The starting design was a nanobody (VHH) modelled against the single-stranded DNA-binding protein of Streptococcus.

Target sequence: MNNTNLIGRLTKKAELYQTPDKKTYARFTIAINRKKKAGGSGSEADFIPCIIWGKAAENLVNWTDKGTLISLEGELRTRNYEKDGQRHFVMEVWSTFFQVLSKPANDN

Starting binder sequence: QLQLVESGGGLVQAGGSMRLSCAASRNVTGNYDGWHRQAPGKQRELVAKIMEDFTGYADSVKGRFTISRDNTKNTVYLQMNSLKVEDTAVYYCAAFNGGGNETYWGQGTQVTVSS

Computed backbone of the complex, before any changes:
Amino acid sequence: MNNTNLIGRLTKKAELYQTPDKKTYARFTIAINRKKKAGGSGSEADFIPCIIWGKAAENLVNWTDKGTLISLEGELRTRNYEKDGQRHFVMEVWSTFFQVLSKPANDN
Amino acid sequence: QLQLVESGGGLVQAGGSMRLSCAASRNVTGNYDGWHRQAPGKQRELVAKIMEDFTGYADSVKGRFTISRDNTKNTVYLQMNSLKVEDTAVYYCAAFNGGGNETYWGQGTQVTVSS
């Protein structure tokens, strides 16, 4: 079973793309704040790379902005590539479904 | 199902103003409402959106168009000022239900800006 459920804010406005075989997608990153410890540690966040497919991608691009809080469900997928003779491994969330939970926060 | 009905379109001269209205069959509190447009031969594009007191606009209309909502009438408005010929399009009211990843569309109203 490969199942991932995340809540986070878009780090920037997402853009819509199309594959050569005409499948619609969007790539974006969500920021997920880590739990604060007692005593007020600084704000730390994880930046999770995501891809969303199909009509959900169109809706995400149309209806979300930098700072929009969303829920996202999908699965973790890996890919690798070589650059300068080094192999790089990337883990990202692949999704077909999101929900808008809150409007963008103010610019602070 | 939610139903959306646009009104207020028509012919207007460049530099003029027009207000579009979108009546909803029920309150869609907590969802985005918005306006899209489609010019001949072009893809439909988002023009304006509103959720609570948050508004967003396409760059091409910022400063000229204003979206607002009257929740007592379940009605969303688009005030269009300083209209340009390139604003000519069919304007569609839209509502987004984020819980189902669904956009609901009205049937559209034609806006024609003559020079």
């Amino acid at each position: 079973m490969n199942n991932t459920n995340l809540i986070g804010r878009l780090t920037k406005k997402a853009e819509l793309y199309q594959t050569p075989d005409k499948k619609t997608y969007a790539r974006f990153t969500i920021a997920i704040n880590r739990k604060k410890k007692a005593g007020g540690s600084g704000s730390e966040a994880d930046f999770i790379p995501c891809i969303i497919w199909g009509k959900a991608a169109e809706n995400l691009v149309n209806w979300t902005d930098k700072g929009t809080l969303i829920s996202l469900e999908g699965e973790l997928r890996t890919r690798n590539y070589e650059k300068d003779g080094q192999r790089h491994f990337v883990m990202e969330v692949w999704s077909t479904f999101f929900q808008v939970l809150s409007k963008p926060a103010n610019d602070n | 199902q939610l139903q959306l009905v646009e009104s207020g379109g028509g012919l207007v001269q460049a530099g003029g103003s027009m207000r579009l209205s979108c009546a909803a069959s029920r309150n869609v509190t907590g969802n985005y409402d918005g306006w899209h447009r489609q010019a001949p031969g072009k893809q439909r594009e988002l023009v304006a959106k509103i959720m609570e007191d948050f508004t967003g606009y396409a760059d091409s209309v910022k400063g000229r168009f204003t979206i607002s909502r009257d929740n007592t009438k379940n009605t969303v408005y688009l005030q269009m000022n300083s209209l340009k010929v390139e604003d000519t399009a069919v304007y569609y009211c839209a509502a987004f239900n984020g819980g189902g990843n669904e956009t609901y569309w009205g049937q559209g109203t034609q806006v024609t800006v003559s020079s």

All structures were computer-generated, and effects on binding were predicted from them rather than measured. Residues are numbered sequentially along each chain, without an antibody numbering scheme.

The binder sat around the target's helical residue Trp63, packing against it with Tyr32 of CDR1, Lys49 of CDR2, and Ala94 and Phe96 of CDR3. CDR3 also hydrogen-bonded to target Asn59 and lay against the strand carrying target Phe97 and Phe98, while the binder's framework residue His36 rested on target Asn62. Salt bridges linked binder Lys49 to target Asp65 and binder Asp53 to target Lys103. This design was the first running best, and each variant was made from, and compared with, the running best of the moment.

## Variant 1

Changing tyrosine 32 to phenylalanine, asparagine 101 to serine and threonine 103 to asparagine was predicted to diminish binding. Binder Tyr32 had packed against target Trp63 and Val100, and the other two residues had hydrogen-bonded to target Asn59. The variant could not be placed reliably, so the cause remained unclear, and the starting design stayed.

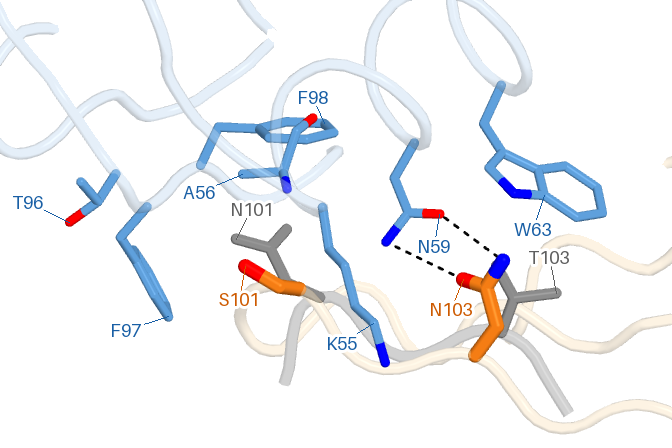
Asparagine 101 to serine and threonine 103 to asparagine, with old side chains gray, new ones orange, and target residues including Asn59, Trp63 and Phe97 blue. The close-ups each come from a single predicted structure, whose polar contacts are dashed; the text follows the consensus of the predictions, so the two can differ.

## Variant 2

The substitutions were aspartate 33 to tryptophan, methionine 51 to threonine and phenylalanine 54 to tryptophan, and their predicted effect was negative. Of the original binder residues, only Phe54 had made substantial contact, lying against target Lys103 and Pro104. The bulky indole rings may have been hard to accommodate, but no dependable pose emerged to show this.

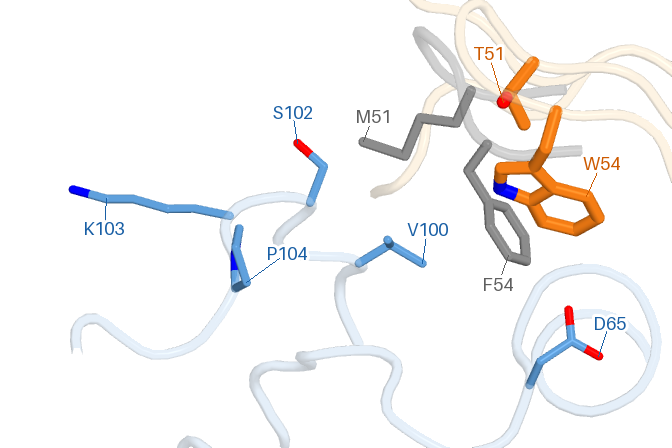
Phenylalanine 54 to tryptophan and methionine 51 to threonine, near target Asp65, Lys103 and Pro104.

## Variant 3

Together, lysine 49 to valine, phenylalanine 96 to tryptophan and glycine 100 to tyrosine were predicted to diminish binding greatly. Binder Lys49 had paired with target Asp65 and hydrogen-bonded to the backbone of target Asn62, neither of which a valine side chain can do. That was one plausible cost, although the variant's placement was uncertain.

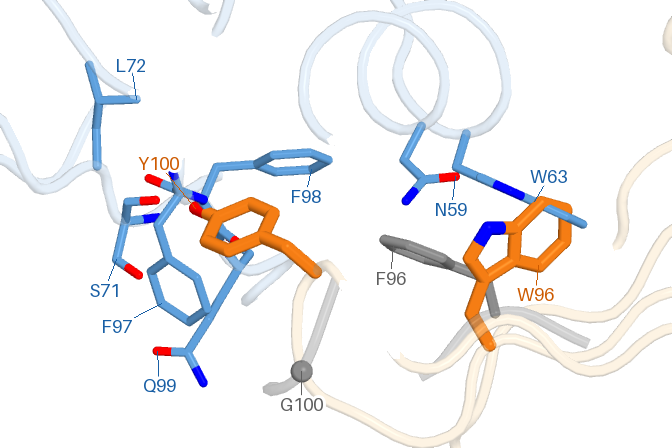
Phenylalanine 96 to tryptophan and glycine 100 to tyrosine, overlaid on the earlier pose beside target Trp63, Phe97 and Phe98.

## Variant 4

Phenylalanine 54 to glutamine, phenylalanine 96 to tryptophan and glycine 98 to glutamine had a strongly negative predicted effect. Binder Phe96 had nestled among target Asn59, Trp63 and Phe98. A second large setback involving tryptophan there suggested limited room, though neither variant isolated it or gave a trustworthy pose.

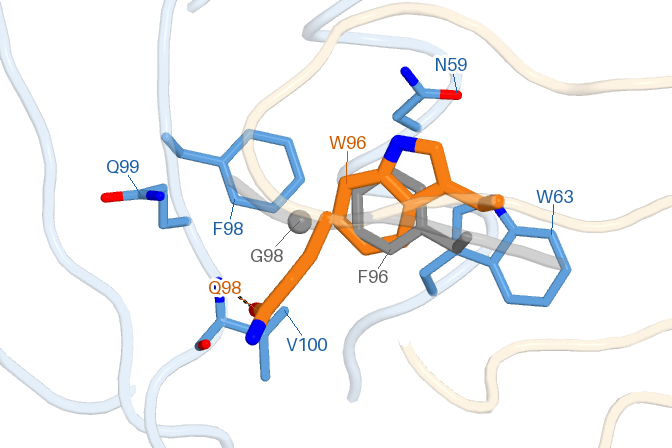
Phenylalanine 96 to tryptophan and glycine 98 to glutamine, with target Trp63, Phe98 and Val100.

## Variant 5

This variant combined aspartate 33 to asparagine, glycine 34 to methionine, lysine 49 to arginine and glycine 98 to isoleucine, and was predicted to diminish binding. Arginine preserved the charge that had faced target Asp65, but both binder glycines, which had only grazed the target, acquired bulky side chains. Crowding was possible, though the new contacts could not be established.

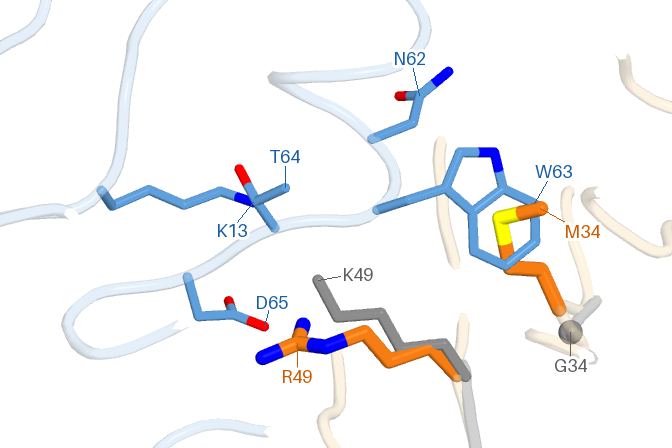
Lysine 49 to arginine and glycine 34 to methionine, superimposed on the earlier pose near target Asn62, Trp63 and Asp65.

## Variant 6

For aspartate 33 to phenylalanine, methionine 51 to leucine, phenylalanine 54 to glutamine and glycine 100 to isoleucine, the predicted effect was strongly negative. Glutamine removed the ring that had rested on target Lys103 and Pro104, while the other positions had made only glancing contact. Losing that ring may have mattered, but the modelled complex was too uncertain to tell.

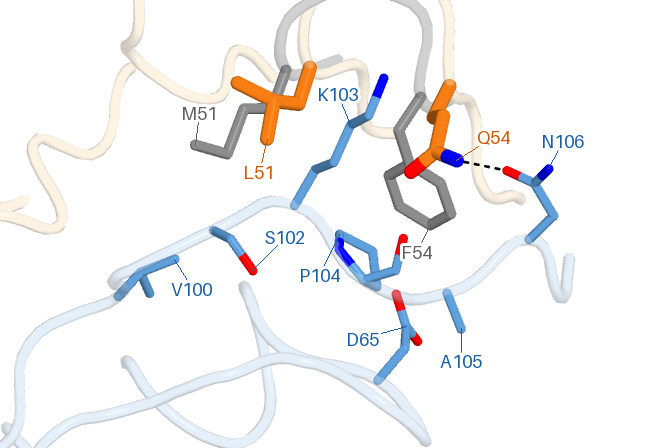
Phenylalanine 54 to glutamine and methionine 51 to leucine, beside target Asp65, Lys103 and Pro104.

## Variant 7

Changing aspartate 33 to isoleucine, alanine 94 to glycine and phenylalanine 96 to histidine was predicted to diminish binding sharply. Binder Ala94 and Phe96 had both packed against target Trp63, so removing a methyl group and introducing a more polar ring plausibly eroded its hydrophobic cover. No reliable pose was found, and the starting design remained the running best.

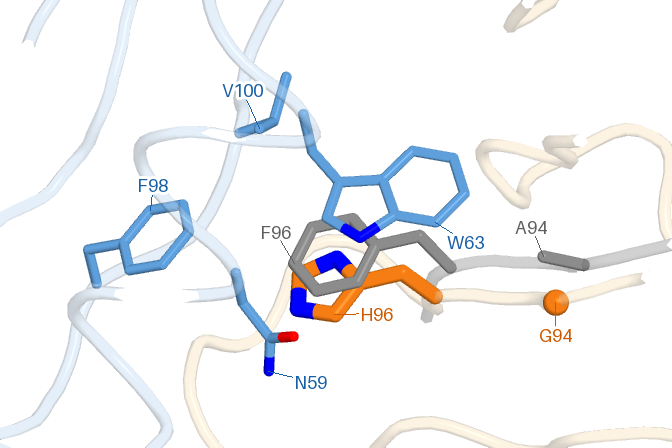
Phenylalanine 96 to histidine and alanine 94 to glycine, with target Asn59, Trp63 and Phe98.

## Variant 8

On its own, glycine 98 to asparagine was predicted to boost binding. The glycine had merely skimmed the target strand from Phe98 to Val100. Asparagine packed against target Val100 and hydrogen-bonded to its backbone, suggesting that a short amide suited the strand's available backbone groups. Elsewhere, binder Met51 gained contact with target Trp63 as binder Tyr32 lost it. The substitution was carried forward.

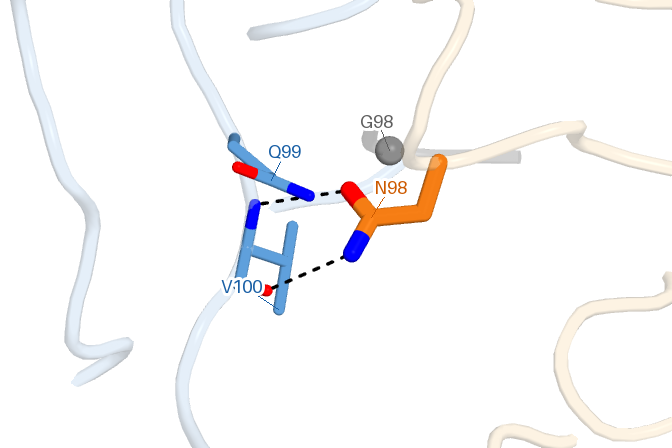
Glycine 98 to asparagine, beside target Gln99 and Val100.

## Variant 9

Methionine 51 to isoleucine, phenylalanine 54 to tyrosine and asparagine 101 to glycine had a positive predicted effect. Binder Tyr54 kept the ring against target Lys103 and Pro104 and added a hydrogen bond to target Asp65, a plausible benefit of its hydroxyl. Binder Ile51 maintained contact with target Trp63. Binder Gly101 gave up contacts with target Phe97 and Phe98 but retained its backbone hydrogen bond to target Asn59. All three were kept, with their separate contributions unresolved.

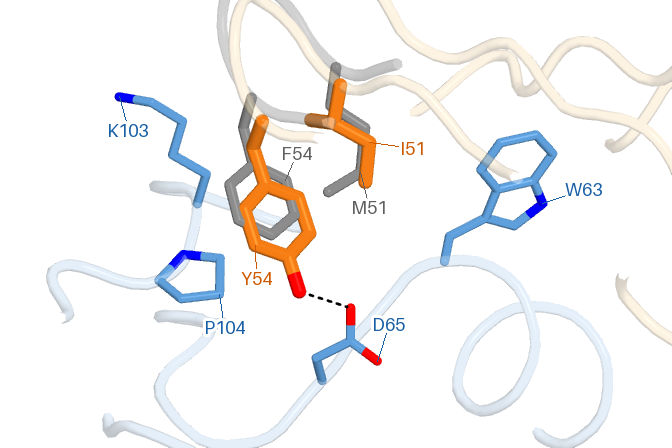
Phenylalanine 54 to tyrosine and methionine 51 to isoleucine, with target Trp63, Asp65, Lys103 and Pro104.

## Variant 10

Glycine 30 to asparagine, tyrosine 32 to proline, aspartate 33 to methionine and phenylalanine 96 to tyrosine were together predicted to boost binding. Binder Tyr96 still lay against target Asn59 and Trp63, but also reached target Phe98 and Val100 and hydrogen-bonded to the Phe98 backbone. Binder Pro32 preserved packing against target Trp63 and Val100, while positions 30 and 33 made little or no contact. Binder Glu52 also gained a hydrogen bond to target Ser102. The new polar contacts may explain the gain, and the whole set entered the running best.

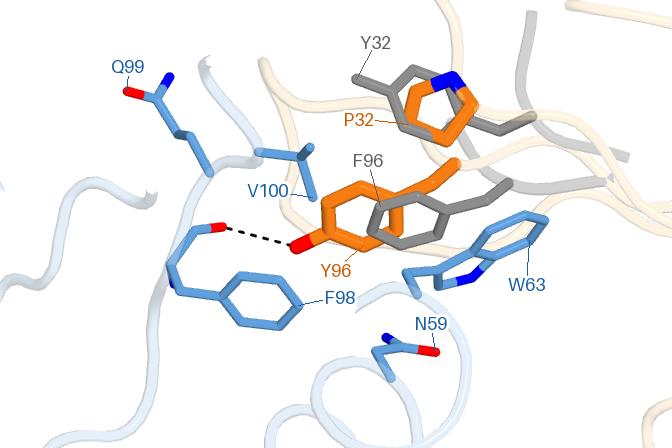
Phenylalanine 96 to tyrosine and tyrosine 32 to proline, near target Trp63, Phe98 and Val100.

## Variant 11

With proline 32 to isoleucine, aspartate 53 to glutamate and tyrosine 96 to phenylalanine, the predicted effect was strongly negative. Binder positions 32 and 53 kept their contacts, but binder Phe96 lost the packing against target Val100 and the hydrogen bond to the target Phe98 backbone. This implicated the tyrosine hydroxyl without isolating it, and the bond from binder Glu52 to target Ser102 also disappeared.

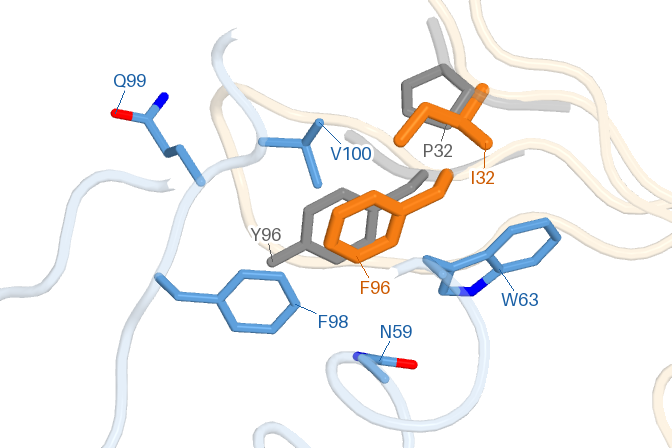
Tyrosine 96 to phenylalanine and proline 32 to isoleucine, near target Trp63, Phe98 and Val100.

## Variant 12

Lysine 49 to leucine, tyrosine 54 to histidine and tyrosine 96 to valine were predicted to diminish binding severely. These substitutions replaced the binder's polar partners for target Asp65 and removed the ring against target Trp63 and Phe98. Several anchors were probably weakened at once, although the variant's position on the target was unresolved.

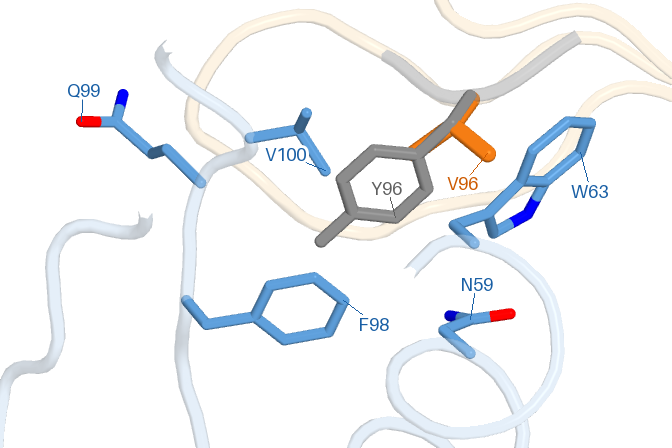
Tyrosine 96 to valine, overlaid on the earlier pose with target Asn59, Trp63 and Phe98.

## Variant 13

Changing glycine 99 to arginine, glycine 100 to threonine and threonine 103 to asparagine had a positive predicted effect. Binder Asn103 retained the hydrogen bonds to target Asn59 and Trp63 and added packing against that tryptophan, while binder positions 99 and 100 still only brushed target Phe97. Binder Leu46 also met target Asn62, and binder Lys49 hydrogen-bonded to the target Thr64 backbone. A closer fit around the helix may have helped, though Asn103 had also appeared in the unfavorable first variant. All three substitutions were carried forward.

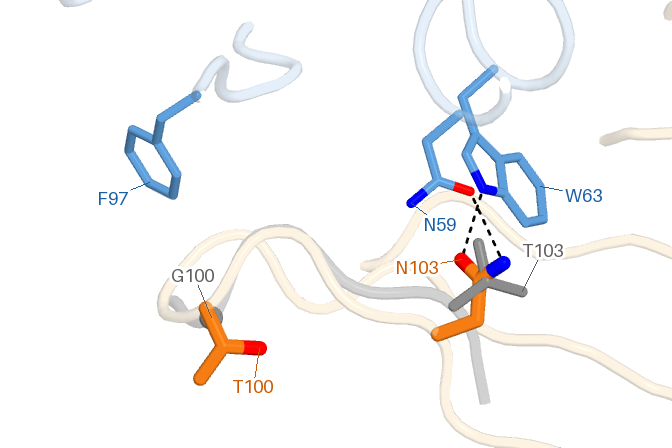
Threonine 103 to asparagine and glycine 100 to threonine, with target Asn59, Trp63 and Phe97.

## Variant 14

The combination of proline 32 to isoleucine, tyrosine 54 to arginine and arginine 99 to serine was predicted to diminish binding greatly. Binder Arg54 still touched target Pro104 but lost the tyrosine's contacts with target Asp65 and Lys103. The binder shifted, and its Lys49 lost the hydrogen bond to the target Asn62 backbone. A positive charge near target Lys103 may have been unwelcome, but binder Ile32, shared with variant 11, could also have contributed.

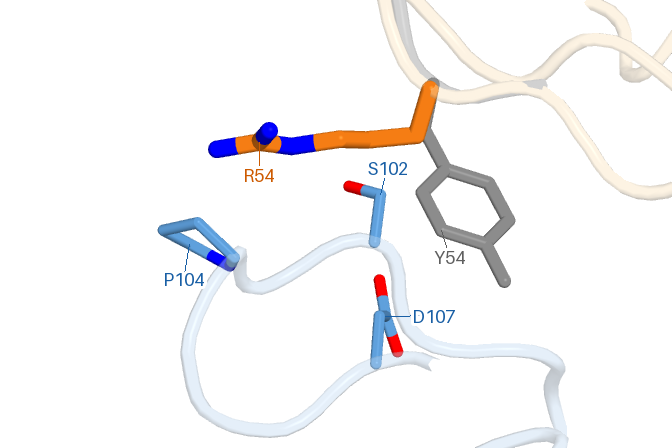
Tyrosine 54 to arginine, with the old binder overlaid on the new pose near target Ser102, Pro104 and Asp107.

## Variant 15

The single substitution glycine 34 to isoleucine had a strongly negative predicted effect. Where glycine had scarcely reached target Trp63, isoleucine packed against both it and target Asn62. However, binder Lys49 lost its salt bridge to target Asp65 and its packing against Trp63, and binder Leu46 lost contact with Asn62. The added bulk apparently made contacts at the expense of more valuable ones.

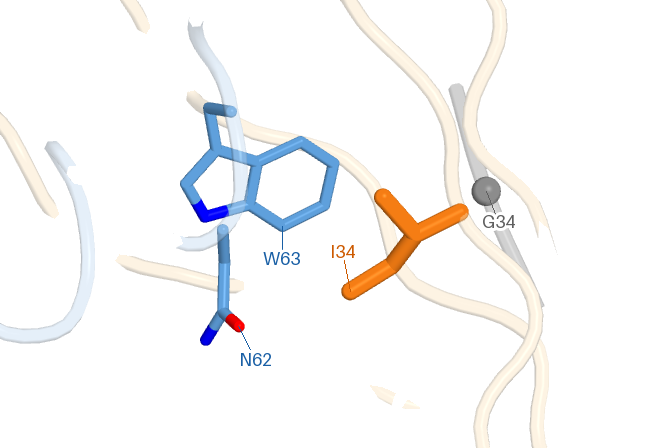
Glycine 34 to isoleucine, beside target Asn62 and Trp63.

## Variant 16

Asparagine 98 to isoleucine, made alone, was predicted to diminish binding sharply. The asparagine had hydrogen-bonded to the target Val100 backbone and, through its own backbone, to target Gln99. Isoleucine made only faint contact with either. Binder Pro32 also lost its packing against target Val100, and binder Glu52 its hydrogen bonds to target Ser102 and Lys103, suggesting that the amide had helped seat neighboring loops.

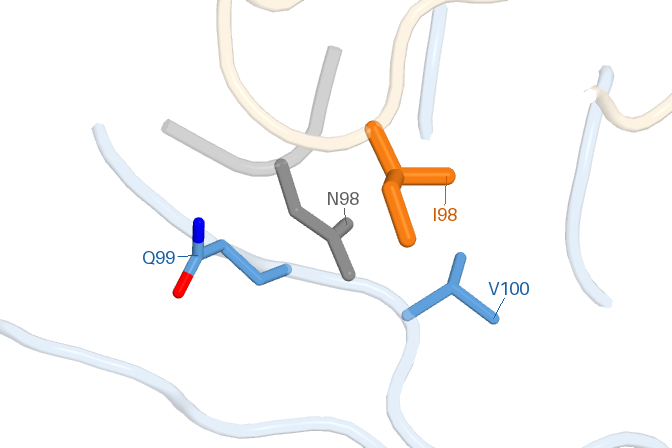
Asparagine 98 to isoleucine, beside target Gln99 and Val100.

## The overall best design

Variant 13, which also carried the substitutions of variants 8, 9 and 10, was the overall best. It was predicted to bind far better than the starting design, and its interface was modelled with confidence.

Final binder sequence: QLQLVESGGGLVQAGGSMRLSCAASRNVTNNPMGWHRQAPGKQRELVAKIIEDYTGYADSVKGRFTISRDNTKNTVYLQMNSLKVEDTAVYYCAAYNNRTGENYWGQGTQVTVSS

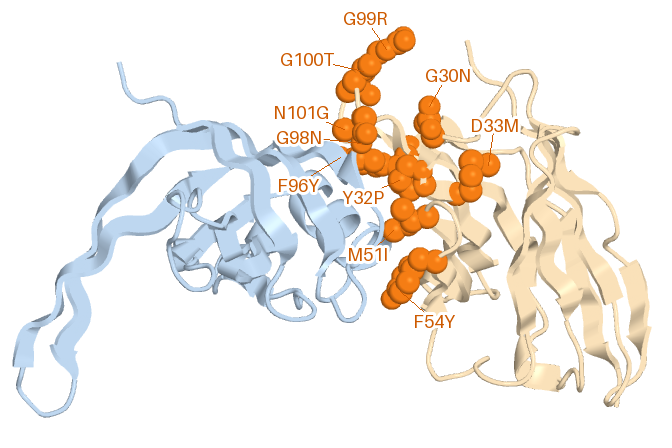
The whole final complex, with the target pale blue, the binder pale orange, and side chains that differ from the start as orange spheres.

The predictions favored a binder that enclosed target Trp63 and hydrogen-bonded to the backbone of the nearby strand. In CDR3, that meant tyrosine at 96 for its ring and hydroxyl, and a short amide at 98, where asparagine gave the only gain traced to a single substitution. Compact binder residues Pro32 and Ala94, with polar Asn103, added to the enclosure. In CDR2, the favored arrangement offered lysine at 49 and tyrosine at 54 to target Asp65, and acidic residues at 52 and 53 to target Ser102 and Lys103.

The predictions most clearly disfavored isoleucine in place of binder Gly34 or Asn98, arguing against bulk at the first and a hydrophobic side chain at the second. Less directly, from grouped substitutions, they argued against replacing binder Lys49 or Pro32, or giving up the tyrosines at 54 and 96.